Side-chain preferences of a minibinder against a flavodoxin-like protein

A tryptophan on a helix, close to two histidines, is the most distinctive residue of this site on a flavodoxin-like domain-containing protein from Thermococci. Neighboring loops add aromatic, aliphatic and charged side chains. All structures and binding outcomes described here are predicted, and none is measured.

Target sequence: MKVCIIYDSKHGTTEKVARAIKETIEKYANVDVVRVSEVKSLKACELVIIGTPIYYERPLKSVLEFLEKHSEELEKKKVAIFIVYFAIAFGSLVRWHIQNHYIKPLRERIHGEIVGTLVLRGGIGNIREGEIEKARRWAFRLLDF

Starting binder, 64 residues: NENLSEGERERRERERQEELKIMRGSLRYLGREIIEDIRAGRPNPPSIAFWILLLAQYLALAAQ

Predicted complex (target, then binder):
């Protein structure tokens, strides 16, 4: 199976997650990690994992533009999404906000099958090992779709 | 009680200032949306509540 991890990152935290996911699953799948600006082709990708930090209440514009540009190709793929956000609280209110302000703009641009979403807590230049392990477990489960 | 080097303390402060800057932007952006929704007759209580929580987090980080 070919997995394409496509992301953008401003402070390196999202990139760190993308690379940890590759490290976890690469012995079970053919995995590429590519910034949105450097994607040459999606043709070989069977599972596409989209990664973005959340700044100013939005996914990165570069990621949103990538999804718009490739929407027809992605419609034919299985897609998973992860975001990195420094949130302060847990509960249904925060979960609702994350789904409707952070995840929804990504989901609206993906017209195919979304096989997973993941919310990770991370700051500028810092993400706890527990969040990295959460991403590793999530990625491993995606291979069993 | 931390025995951080001078360079490490400077990095932590730069990271804190950058986080504060991003949080101010988020507060401003979401605050504008909340006001626009109210003016359109479609107030969104979950967004207002989240804005209050984000403000509390911002004030706590700024007070460190």
């Amino acid at each position: 199976m070919k997995v394409c991890i496509i992301y953008d990152s401003k402070h390196g935290t999202t990139e760190k997650v993308a690379r940890a996911i590759k490290e976890t699953i690469e012995k079970y799948a053919n995995v590429d990690v590519v910034r949105v600006s450097e994607v040459k082709s999606l043709k070989a990708c069977e599972l596409v994992i989209i990664g973005t930090p959340i700044y100013y209440e939005r996914p990165l514009k570069s990621v949103l533009e990538f999804l718009e540009k490739h929407s027809e190709e992605l419609e034919k793929k299985k897609v998973a999404i992860f975001i990195v956000y420094f949130a302060i609280a847990f509960g249904s209110l925060v979960r609702w906000h994350i789904q409707n302000h952070y995840i929804k703009p990504l989901r609206e641009r993906i017209h195919g099958e979304i096989v997973g979403t993941l919310v990770l807590r991370g700051g500028i230049g810092n993400i706890r090992e527990g969040e990295i392990e959460k991403a590793r477990r999530w990625a491993f489960r995606l291979l069993d779709f | 009680n931390e025995n951080l080097s001078e360079g490490e303390r400077e990095r932590r402060e730069r990271e804190r200032q950058e986080e504060l800057k991003i949080m101010r932007g988020s507060l401003r952006y979401l605050g504008r949306e909340i006001i626009e929704d109210i003016r359109a007759g479609r107030p969104n209580p979950p967004s207002i509540a989240f804005w209050i929580l984000l403000l509390a987090q911002y004030l706590a980080l700024a007070a460190q």

The binder uses two helices. On the first, E15, E18, E19 and I22 gather around target I124, while S26 and Y29 meet target E57. On the second, P46 rests on target W96, F50 on target Y85, V94 and H97, and Q57 on target I88. Every substitution is made in the binder, on the current lead, meaning the best design so far.

Round 1 combines I22A, Y29N and E33N and ranks far worse than the start. No reliable complex is predicted. Alanine removes most of the side chain that meets target Y55, F86 and I124, a plausible cost, but the changes beside target E57 and H101 may also contribute.

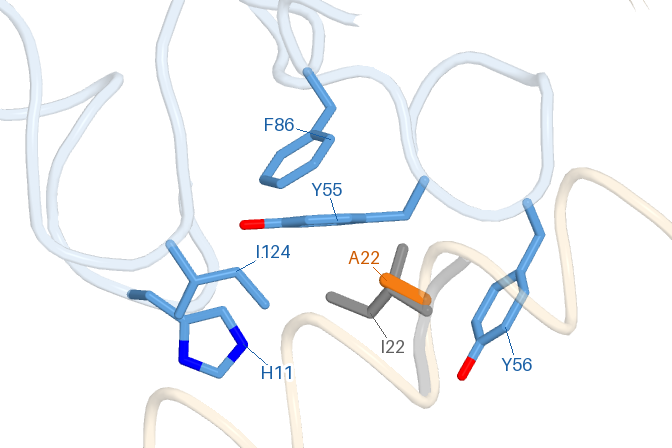
I22A is shown with the old side chain in gray, the new in orange, and target Y55, F86 and I124 in blue. Each close-up shows one of several predicted models, with close polar atoms joined by dashes; the text counts only contacts that most of the models share.

Round 2 makes E18M, K21D and F50G, and predicted binding is reduced. The binder's placement becomes uncertain. Glycine removes the ring lying against target V94 and H97 and tends to destabilize helices, making it a likely, though unisolated, cause.

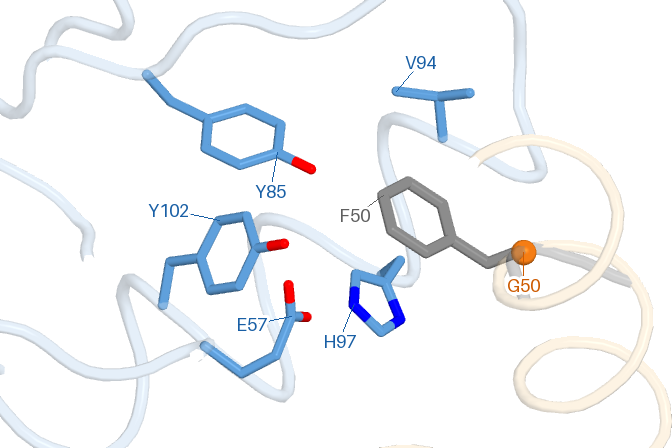
F50G is laid onto the earlier pose beside target Y85, V94 and H97.

With E18M and Q57N in round 3, predicted binding is essentially unchanged, and the start remains the current lead. M18 still touches target H11 and I124, and N57 stays against target I88 but loses the backbone hydrogen bond. Neither that bond nor the charge at position 18 appears essential.

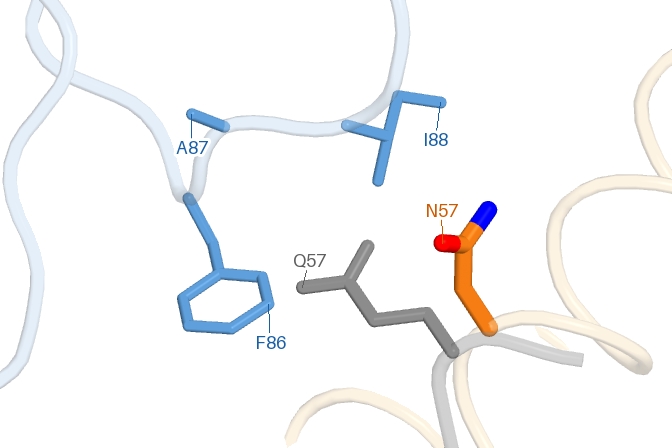
Q57N is shown beside target F86, A87 and I88.

Round 4, with S26D, E33L and Q57I, is strongly disfavored by the calculation. No dependable binding mode emerges. Binder S26 had hydrogen-bonded to target E57, so an aspartate there may repel the glutamate, although the other substitutions could share the cost.

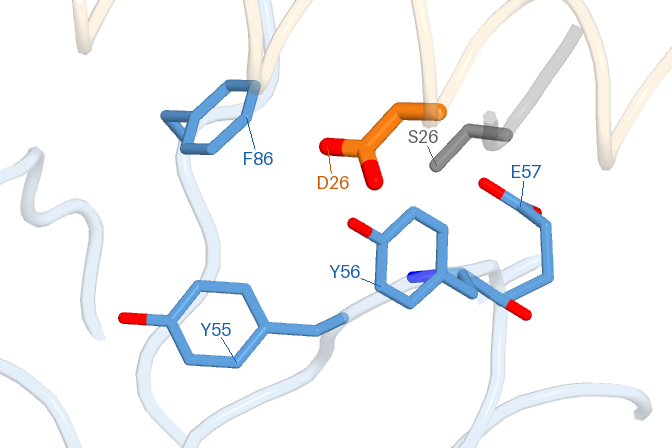
S26D is laid onto the earlier pose near target Y56 and E57.

Round 5 introduces P46N and S47N, and predicted binding is improved. Early in the second helix, N46 keeps the contact with target W96 and adds target L93. N47 hydrogen-bonds to target H101, which the shorter serine only grazed. These gains seem to outweigh the lost contact of F50 with target Y85 and the lost bond from Q57 to target I88. Both substitutions are carried forward.

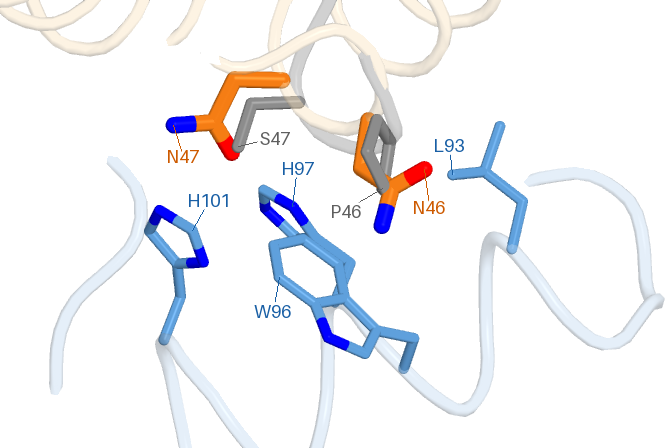
P46N and S47N are shown with target L93, W96 and H101.

In round 6, E19D and N47R score far below the new lead. The model cannot place the binder with confidence. Aspartate may be too short to reach target F86 and the backbone of I124 as E19 does, and arginine may be too long to preserve the bond to target H101.

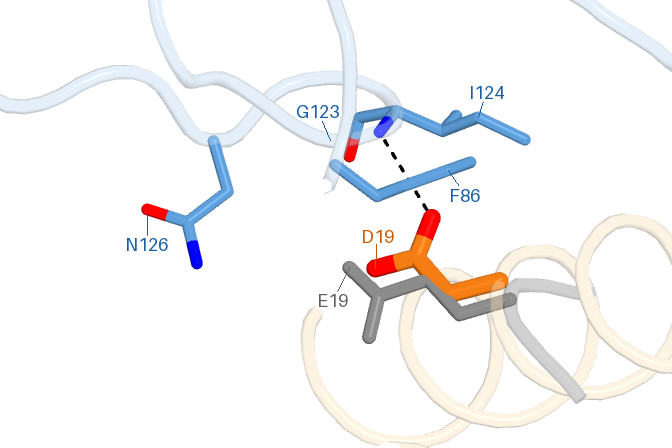
E19D appears near target F86, G123 and I124.

Round 7 pairs E19I with F50Q, and predicted affinity decreases sharply. The bound arrangement is unresolved. In the current lead, F50 lies against target I88, V94 and H97, a largely nonpolar surface that glutamine probably covers poorly. Isoleucine also gives up the side-chain hydrogen bond at position 19.

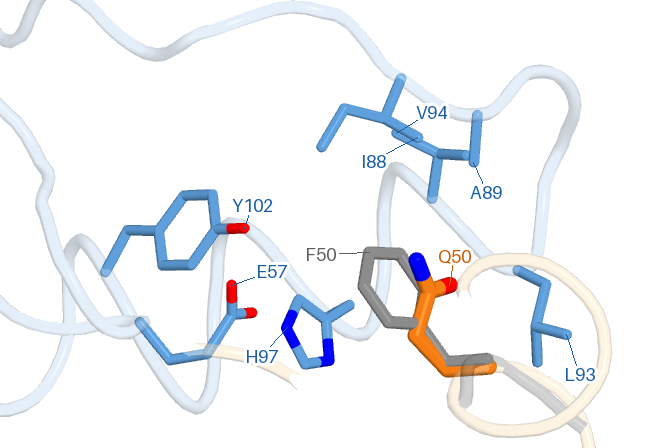
F50Q is shown among target I88, V94 and H97.

S26K and N46W, in round 8, rank far worse than the current lead. No trustworthy complex results. Lysine could in principle pair with target E57, and tryptophan could stack on target W96, but both are much larger than the residues they replace and may crowd the interface.

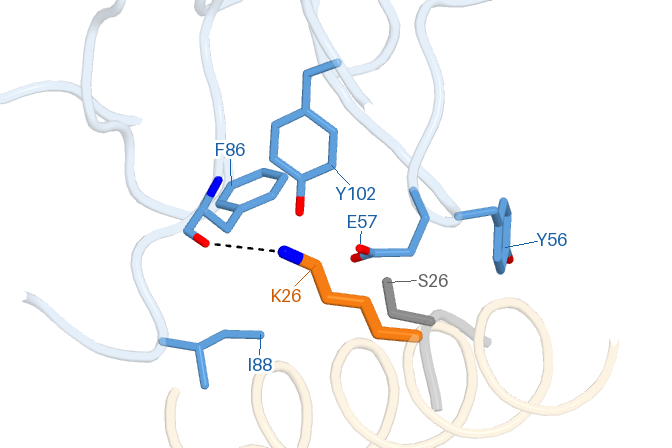
S26K appears beside target Y56, E57 and F86.

Round 9 brings N47H, A49V and Q57Y, and predicted binding is greatly reduced. H47 keeps a hydrogen bond to target H101, though binder E33 loses its own, and V49 stays on target L93. Y57 leaves target I88 for A87 and bonds to target R121 and the F86 backbone. These contacts do not readily explain so large a drop, though the ring may be too bulky for this loop.

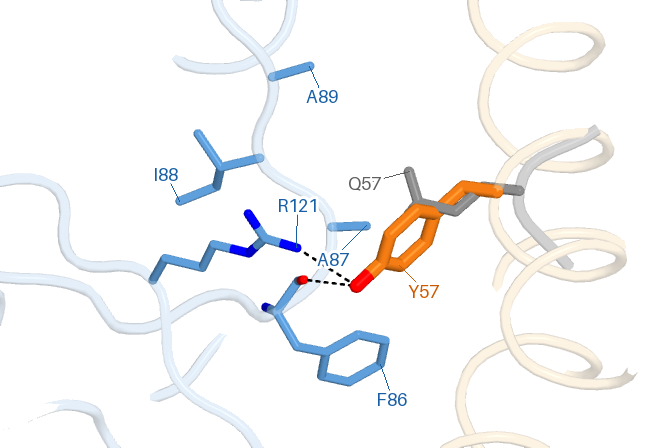
Q57Y is shown with target F86, A87, I88 and R121.

Round 10 tests E18D, L53F and L54P, which the calculation strongly disfavors. The binder has no well-defined position. Proline within the second helix, near target E57 and I88, probably disrupts the backbone, obscuring any effect of F53 near target L93 or of the shorter D18 near target H11.

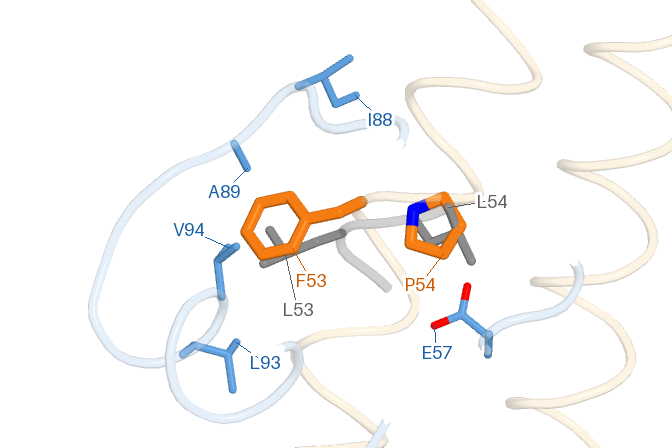
L53F and L54P appear near target E57, I88 and L93.

In round 11, I22H and F50K score far below the current lead. The predicted complex is again unreliable. Both put polar groups where hydrophobic side chains sat, against target Y55 and I124 for position 22 and target I88 and V94 for position 50. Burying them is likely to be costly.

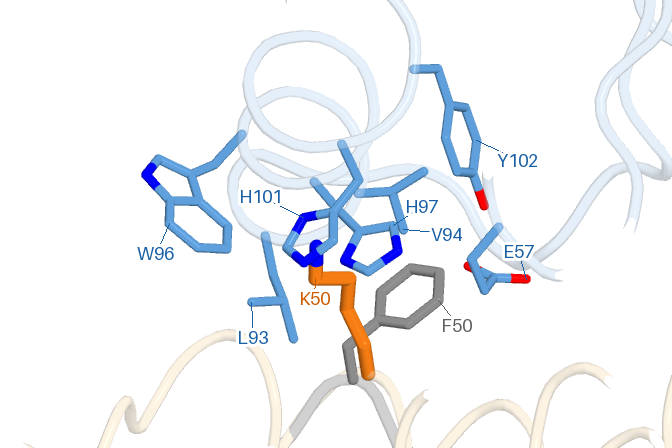
F50K is laid onto the earlier pose near target L93, V94 and H97.

Round 12 combines G25I, N46W and A49V, and predicted affinity decreases steeply. No convincing arrangement is found. All three add bulk, facing target Y56, W96 and L93 respectively. N46W and A49V each recur from a disfavored variant, but neither is tested alone.

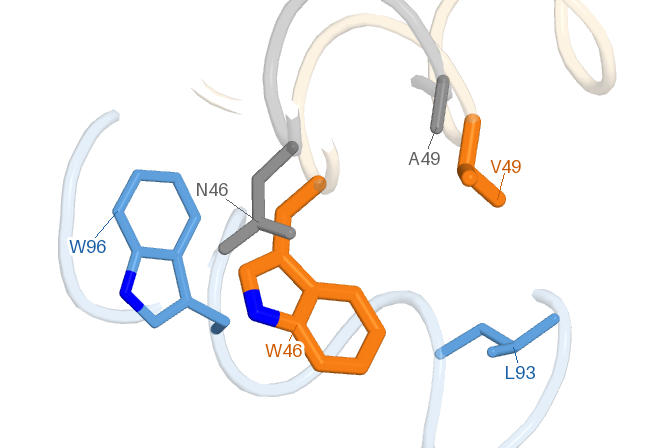
N46W and A49V are shown with target L93 and W96.

I22V and Y29W, in round 13, rank about level with the current lead and are not kept. V22 holds target Y55 but loses I124, while W29 only brushes target Y56, where tyrosine had met both Y56 and E57. A smaller hydrophobic residue thus seems tolerable at position 22.

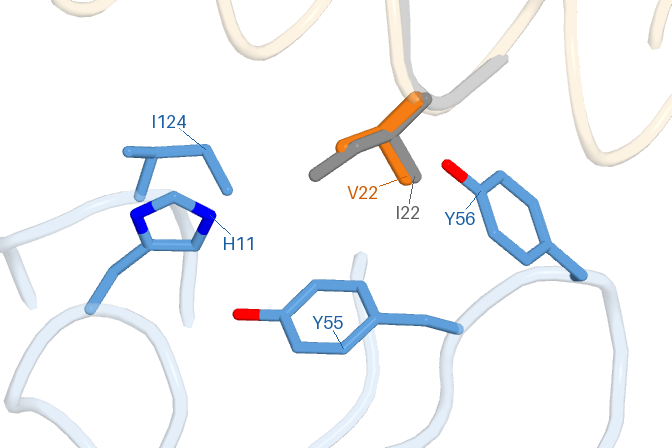
I22V appears beside target Y55, Y56 and I124.

Round 14 makes E19M, Y29R and L53F, and predicted affinity increases. M19 gives up a backbone hydrogen bond but offers target F86 and I124 a nonpolar partner. R29 bonds to the backbone of target Y56 and lies against Y56 and R58, despite the latter's like charge. F53 shifts from target L93 to A87, A89 and V94. Elsewhere, S26 loses its bond to target E57, and Q57 its packing against target I88. All three substitutions are carried forward, with their individual effects unresolved.

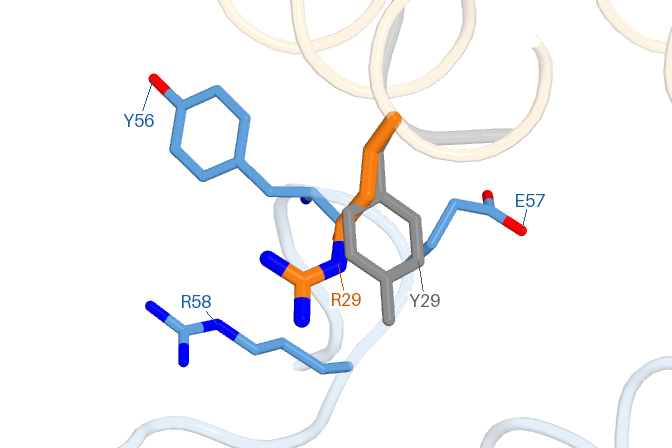
Y29R is shown with target Y56, E57 and R58.

Round 15, with I22M, E33D and F53N, ranks far worse than this lead. M22 still contacts target Y55 and I124, but the shorter D33 loses the hydrogen bond to target H101, and N53 retains only a glancing contact with target A89. Those losses are the likelier causes.

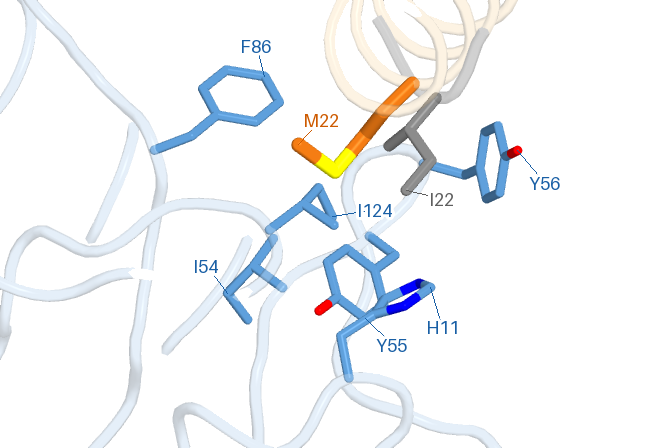
I22M appears among target Y55, F86 and I124.

In round 16, R29F and L30T score below the current lead. F29 keeps target Y56 but loses the backbone bond and target R58, and T30 no longer reaches target H97. Hydrogen bonds gained from E18 to target H11 and from S26 to target E57 apparently do not compensate.

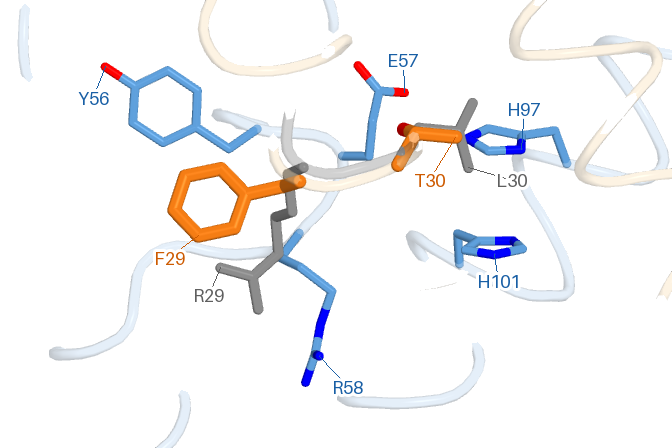
R29F and L30T are shown with target Y56, R58 and H97.

Round 17 introduces F53V and Q57A and is favored by the calculation. Both smaller side chains settle against target I88, while position 53 releases target A87, A89 and V94. E18 gains a hydrogen bond to target H11, S26 regains its bond to target E57, and the binder's loop residue N44 meets target W96. Less bulk may let the helix seat more closely, and both substitutions are kept.

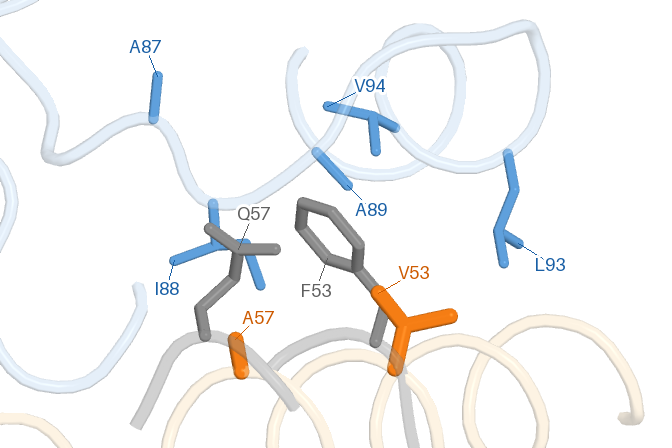
F53V and Q57A appear beside target A87, I88 and A89.

The best design overall carries E19M, Y29R, P46N, S47N, L53V and Q57A. It ranks far better than the start, and its interface is predicted with confidence.

Final sequence: NENLSEGERERRERERQEMLKIMRGSLRRLGREIIEDIRAGRPNPNNIAFWIVLLAAYLALAAQ

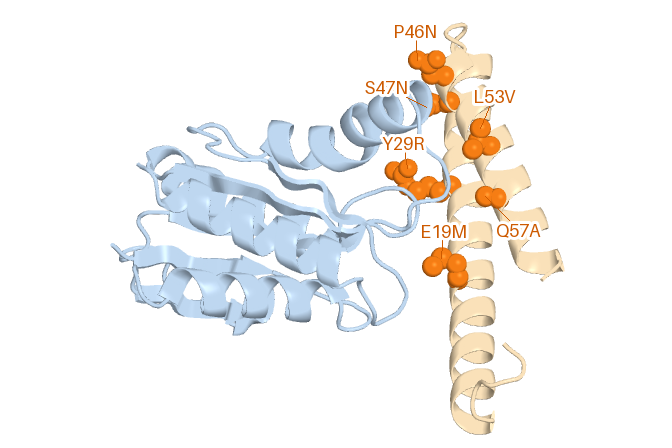
The final complex is shown with the target in pale blue, the binder in pale orange, and side chains that differ from the start as orange spheres.

On the binder's first helix, the predictions favor hydrophobic side chains at positions 19 and 22 against target F86, I124 and Y55. They also favor a small hydrogen-bonding residue at 26 for target E57, arginine at 29 alongside target Y56, leucine at 30 on target H97, and a glutamate at 33 long enough to reach target H101. On the second helix, they favor asparagines at 46 and 47 beside target W96 and H101, phenylalanine at 50 across target I88, L93, V94 and H97, and small nonpolar residues at 53 and 57 around target I88.

The predictions disfavor variants that remove the ring at 50, put alanine or histidine at 22, place a charge at 26, add large rings at 46 or 57, or insert proline within the second helix. Because the substitutions come in groups, each of these preferences is an inference.